Substitutions in a minibinder for a zinc finger RNA-binding protein-like target

The starting design is a 68-residue minibinder set against a zinc finger RNA-binding protein-like sequence from Bilateria, possibly a single domain of the protein.

Target: MDDAKVEASKPATPSQGDSKTEDSLSALAALQSDVQPVGHDYVEEVRNDEGKVIRFHCKLCECSFNDPNAKEMHLKGRRHRLQYKKKVNPELQVEVKPSIRARKIQEEKMRKQMQKEEYWRRREEEERWRMEMRYG

Starting design: SLNTLIPLGSALFYAEIFVYDFFYELLERERRELIRRIRRELRKEGGEVTWRRFMEIFIRVAEELLSQ

Predicted structure:
Amino acid sequence: MDDAKVEASKPATPSQGDSKTEDSLSALAALQSDVQPVGHDYVEEVRNDEGKVIRFHCKLCECSFNDPNAKEMHLKGRRHRLQYKKKVNPELQVEVKPSIRARKIQEEKMRKQMQKEEYWRRREEEERWRMEMRYG
Amino acid sequence: SLNTLIPLGSALFYAEIFVYDFFYELLERERRELIRRIRRELRKEGGEVTWRRFMEIFIRVAEELLSQ
């Protein structure tokens, strides 16, 4: 599962920014700033011979990152925060947001129920029409 | 920072990790589909992508999938 993918970063080639980038940055900042990262003490830093951090490993989730932005993003993740709550600090409040899965499940249940109600309404209308033709 | 360059291999790996980190409650097939779509868009960026661009792609593709 964990083939070595990244070893050396190429020198940065400047990329062009514009107003579209600023809009995306605002969305990104909102995503990142709503939740406090946890468990920095459970991230191991692997350093090269020159003392530079070359990899971050989360001991709670058993995953690794070679970029500090990626590591911080991981520590904000709900799955990671639940692992931290479970293994380290049961008092941590992890927000009970409607999960995307829970929302989709609820929406599917509602959709199926509406289909069943429509089916029964059509059957009731057909039966009522038959009764009126019979006794009307 | 946001201008930090991420090699494609790392970006593809991060897409998987972050989908599980942030969309833990999705069905497995939904997570795999989301990962697949994000990776497809990342490959269009060439051999590397800025952190900013990675997050733009990640958020956009997730929003598109979840709105279906």

The binder's first helix lays Tyr14, Ile17, Phe18 and Phe22 along a target surface running from Phe65 to Gly77. The following loop reaches the target's Arg79, Ile100 and Arg101, and the third helix meets its Met73, Leu28 and Leu31. Every structure and binding effect here is a computed estimate, not a measurement. Each round is compared with the parent, the best design so far, and substitutions always name binder residues.

Thr4 grazes the target's Asp67 and Asn69, Gly9 has no steady contact, and Asp21 hydrogen-bonds to the target's His74 and the backbone of Arg78 and Arg79. True or false: Thr4Tyr + Gly9Asp + Asp21Trp changes binding very little?

Prediction: False; binding deteriorates sharply, and no reliable pose emerges. A bulky tryptophan may not suit aspartate's polar site, though the other substitutions could also be responsible.

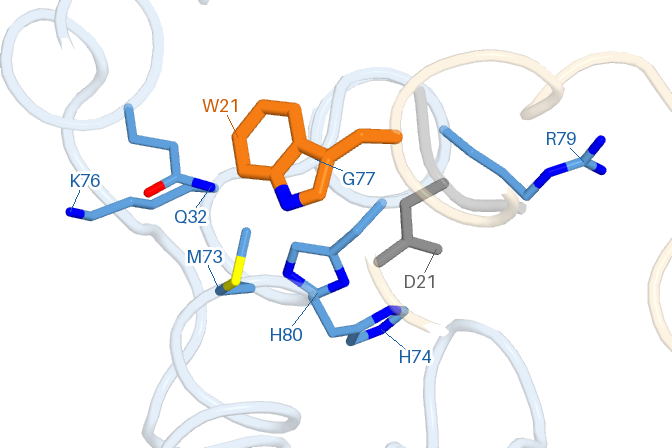
Asp21Trp near the target's His74, Gly77 and Arg79, with the old side chain gray, the new one orange and target residues blue. Here and below, any dashes link polar atoms that lie close in one sampled model; only those that persist from model to model count as bonds in the text.

Leu26 rests on the target's Ile100. Does Leu26Val confer improved recognition?

Prediction: No; recognition is essentially unaffected. Valine still meets Ile100, so a smaller hydrophobic group seems sufficient. As the pose shifts, the target's Lys104 trades a salt bridge with binder Glu30 for a backbone hydrogen bond with binder Leu65.

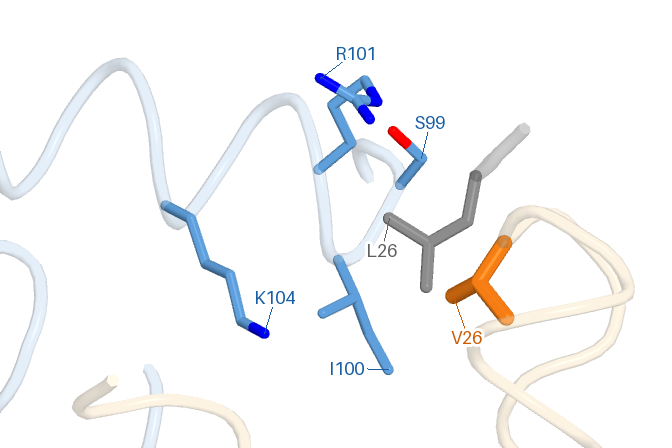
Leu26Val with the target's Ser99, Ile100, Arg101 and Lys104.

Ser10 hydrogen-bonds to the target's Asn66, and Ile17 lies against its Phe65. Would you tell me whether Ser10Tyr + Ile17Lys binds more tightly or more loosely than the parent?

Prediction: More loosely. Both new residues keep those partners, but the pose moves, costing Asp21 its packing on the target's His74 and its backbone bond to Arg79. Lysine's charge may sit poorly beside the aromatic ring, or tyrosine's bulk may displace the helix.

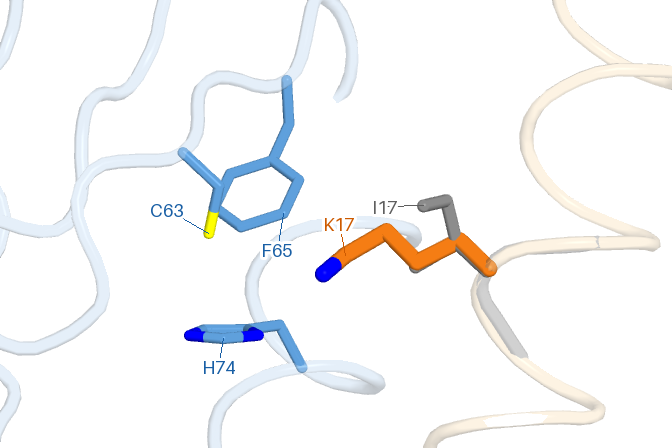
Ile17Lys with the target's Cys63, Phe65 and His74, the old binder overlaid on the new pose.

Phe22 covers the target's Met73, Lys76 and Gly77, while Glu48 has no steady contact. True or false: Phe22Met + Glu48Pro leaves binding much as it is?

Prediction: False; binding deteriorates greatly, with no dependable pose. Flexible methionine may be a poor stand-in for a flat ring, or proline may distort the binder's strand.

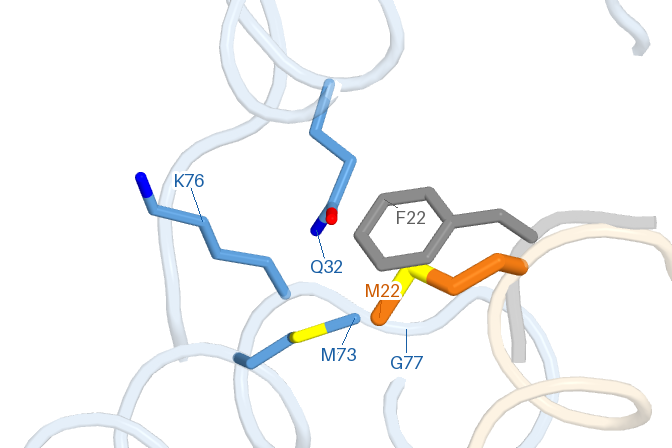
Phe22Met near the target's Met73, Lys76 and Gly77.

Leu2 has no steady contact. Tyr14 packs against the target's Phe65, Asp67 and Ala70 and hydrogen-bonds to Asn66 and Asp67, while Phe22 sits as before. Does Leu2His + Tyr14Lys + Phe22Leu improve recognition?

Prediction: No, recognition is far worse, and the binder cannot be placed with confidence. Removing two interface rings together plausibly strips away too much packing.

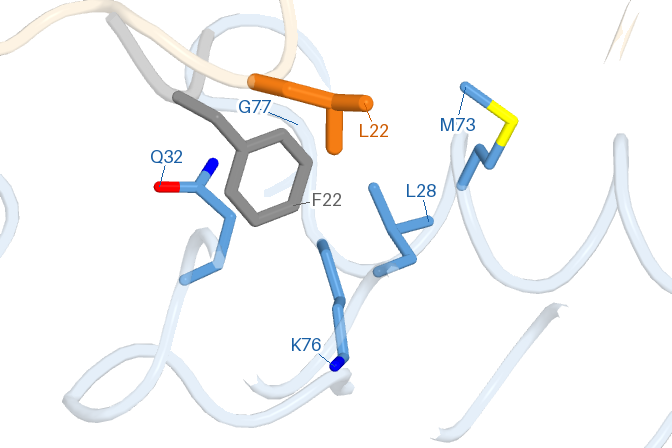
Phe22Leu near the target's Met73, Lys76 and Gly77.

Phe18 nestles among the target's Phe65, Ala70, Met73 and His74, and Glu56 has no steady partner. Is Phe18Tyr + Glu56Leu a tighter or looser binder than the parent?

Prediction: Looser. The pose shifts, Tyr18 retains only Met73, and Leu56 just brushes the target's Ser24. The largely nonpolar pocket probably accommodates a hydroxyl poorly, although that substitution is not tested alone.

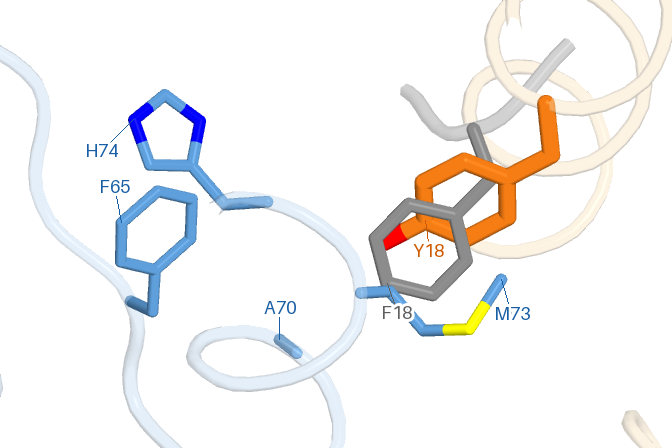
Phe18Tyr with the target's Phe65, Ala70, Met73 and His74.

Phe13 only skims the target's Ser64. True or false: Phe13Ser has little effect on binding?

Prediction: False; binding deteriorates. The binder adopts a different pose, with Ser13 grazing the target's Ala70. So slight an original contact does not explain the loss; the ring may support the binder's own structure.

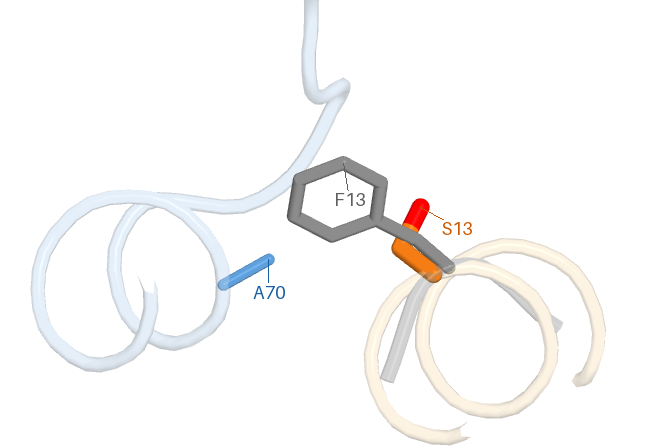
Phe13Ser with the target's Ala70, the old binder overlaid on the new pose.

Met55, in the third helix, leans on the target's Met73. Does Met55Pro bring better recognition?

Prediction: No; recognition is about the same, despite proline's tendency to disrupt helices. Pro55 has no steady contact, and the first helix loses some of its own as the pose shifts. Binder Phe54 reaches Met73 and Trp51 reaches the target's Asp67, perhaps compensating.

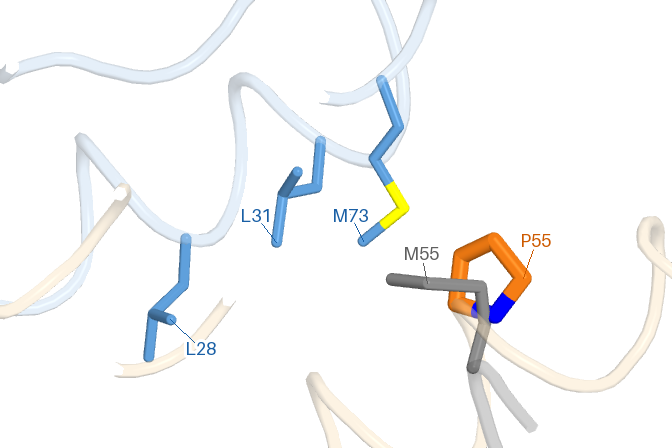
Met55Pro with the target's Leu28, Leu31 and Met73.

Gly9 and Glu16 have no steady contacts, while Leu27 lies against the target's Arg101. Could you say whether Gly9Met + Glu16Ala + Leu27Ile binds more tightly or more loosely?

Prediction: Much more loosely, without a trustworthy pose. The contacts offer little explanation. Methionine may crowd the space glycine leaves, or isoleucine's branching may alter the loop.

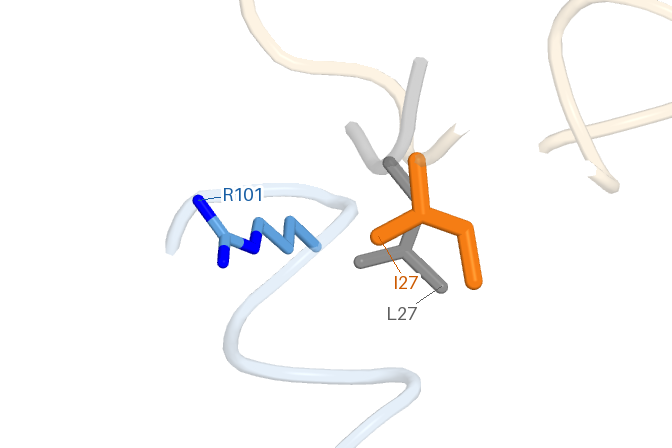
Leu27Ile with the target's Arg101, the variant overlaid on the parent's pose.

Ser10 bonds to the target's Asn66, and Phe22 spans its Met73, Lys76 and Gly77. True or false: Ser10Ala + Phe22Tyr hardly alters binding?

Prediction: False; binding improves, and this variant becomes the parent. In a shifted pose, Ala10 has no steady contact. Tyr22 keeps Met73 and Gly77, adds the target's Ala30 and Leu31, and hydrogen-bonds to the backbone of Met73. A ring whose hydroxyl finds a partner is a plausible reason, though helix-favoring alanine may contribute.

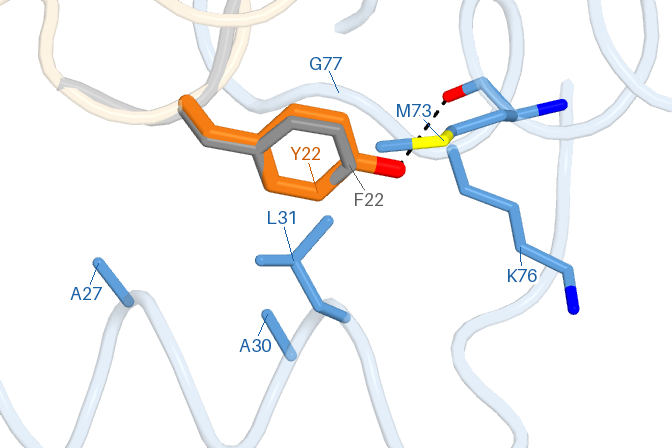
Phe22Tyr with the target's Ala30, Leu31, Met73 and Gly77, the old binder overlaid on the new pose.

Ser1 makes a backbone hydrogen bond with the target's Asn69, and Glu30 now only grazes its Ile100. Does Ser1Asp + Glu30Gln enhance recognition?

Prediction: No; recognition stays about level, though the pose shifts. Asp1 keeps the backbone bond and Gln30 has no steady contact, suggesting that neither original side chain contributes much.

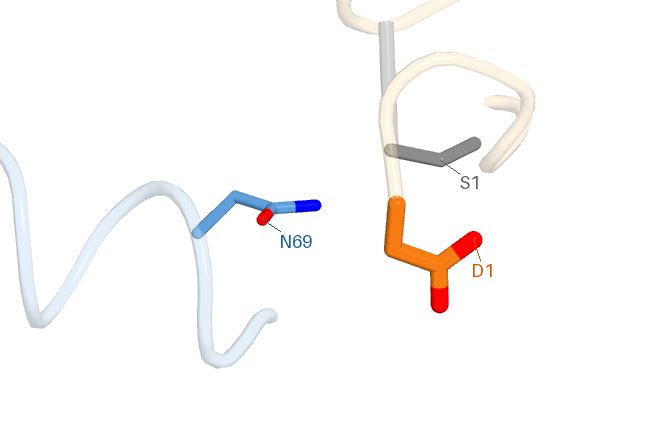
Ser1Asp with the target's Asn69.

Trp51 presses on the target's Asn69, Ala70 and Met73. Would you say Trp51Phe binds more tightly or more loosely than the parent?

Prediction: More tightly, so it is carried forward. Phe51 keeps all those partners, and binder Ile6 gains the target's Asp67, although Met55 loses Met73. The smaller ring probably lets the surfaces settle together better.

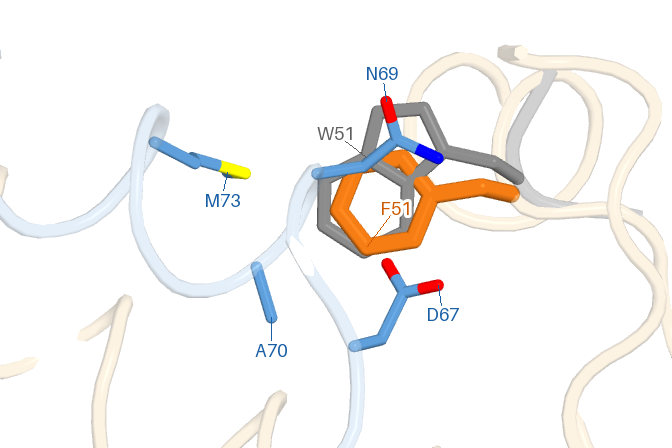
Trp51Phe with the target's Asp67, Asn69, Ala70 and Met73, the old binder overlaid on the new pose.

Thr4 brushes the target's Asp67 and Asn69, Pro7 has no steady contact, and Ile59 meets the target's Ala27, Leu28 and Leu31. True or false: Thr4Ser + Pro7Ser + Ile59Ala makes little difference to binding?

Prediction: False; binding improves, and the new parent carries all three. Ser4 hydrogen-bonds to Asp67 and Asn69, Ser7 has no steady partner, and Ala59 keeps Ala27 and Leu28. Binder Tyr14 gains a bond to the target's Asn66 and Met55 reaches Leu28, while Glu25 loses its salt bridge with the target's Arg78. The new bonds and a closer fit of the third helix could both help.

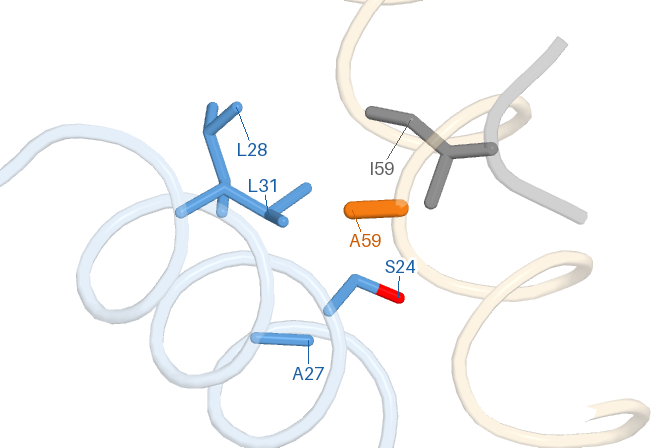
Ile59Ala with the target's Ser24, Ala27, Leu28 and Leu31.

Glu45, in the second helix, makes no steady contact with the target. Does Glu45Tyr confer improved recognition?

Prediction: No; recognition is essentially unchanged. Tyrosine finds no steady partner either, presumably because the position lies outside the interface.

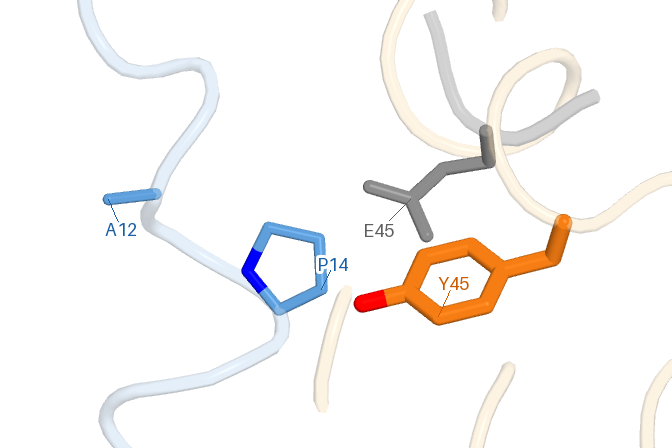
Glu45Tyr with the target's Ala12 and Pro14.

Phe13 skims the target's Ser64, Tyr24 rests on its Arg79, and Ala59 faces its Ala27 and Leu28. Does Phe13Asn + Tyr24Ile + Ala59Met bind more tightly or more loosely?

Prediction: Far more loosely, and no convincing pose remains. A polar residue at 13 echoes the earlier serine result, but losing the ring against arginine or crowding the third helix could matter too.

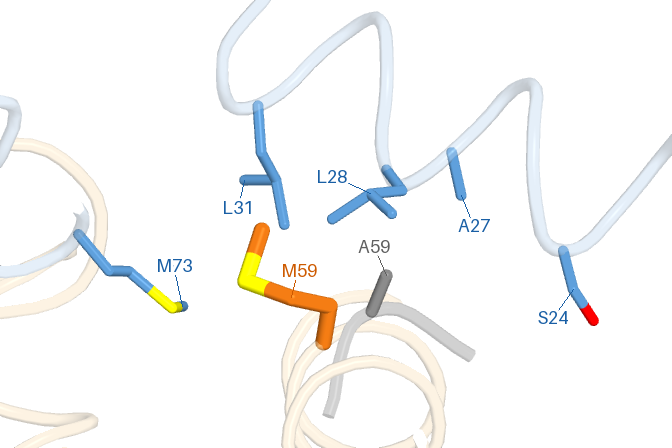
Ala59Met near the target's Ala27, Leu28 and Leu31, the variant overlaid on the parent's pose.

Leu27 still lies against the target's Arg101. True or false: Leu27Gln changes binding very little?

Prediction: False; binding deteriorates. Gln27 has no steady contact, binder Leu26 loses the target's Ile100, and Tyr14 loses a bond to its Asn66. A new salt bridge from binder Glu30 to Arg101 does not make up for this. Leucine probably steadies the loop by lying along arginine's nonpolar stem.

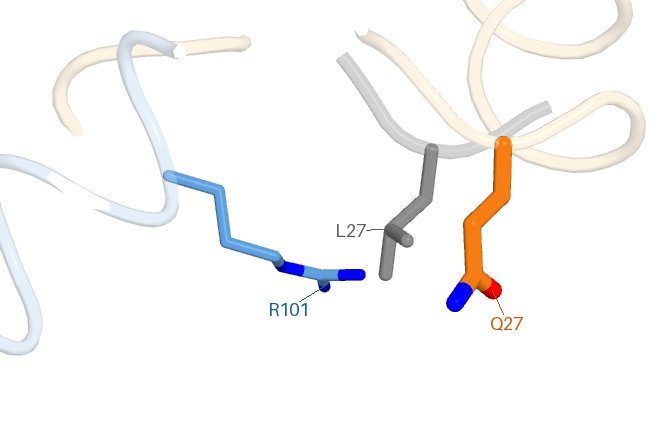
Leu27Gln with the target's Arg101.

The best design overall carries Thr4Ser + Pro7Ser + Ser10Ala + Phe22Tyr + Trp51Phe + Ile59Ala. It is predicted to bind far better than the start, with a confidently modelled interface.

Final design: SLNSLISLGAALFYAEIFVYDYFYELLERERRELIRRIRRELRKEGGEVTFRRFMEIFARVAEELLSQ

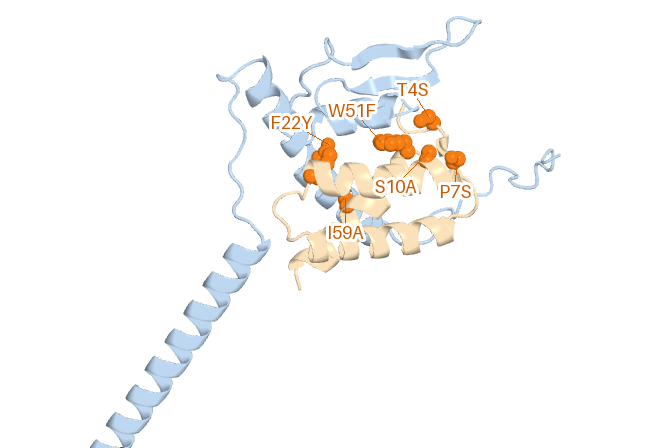
The final complex, with the target pale blue, the binder pale orange and side chains that differ from the start as orange spheres.

For this target, the predictions favor aromatic binder residues around its Phe65, Ala70 and Met73: Tyr14, Phe18, Tyr22 and Phe51, with Ile17 alongside. Phenylalanine outperforms tryptophan at 51, while support for the others comes from contacts and combined substitutions. Small polar binder residues appear to suit the edges, Ser4 at the target's Asp67 and Asn69, and Asp21 at its His74. The loop seems to want binder Tyr24 against the target's Arg79, a hydrophobic residue at 26 against Ile100, and leucine at 27 against Arg101. A small residue at binder position 59 fits the target's Ala27 and Leu28.

The predictions argue against serine at binder position 13 and glutamine at 27. Less certainly, they discourage removing the rings at 14, 22 and 24, adding a hydroxyl at 18 or a charge at 17, replacing Gly9, and putting tryptophan at 21 or methionine at 59.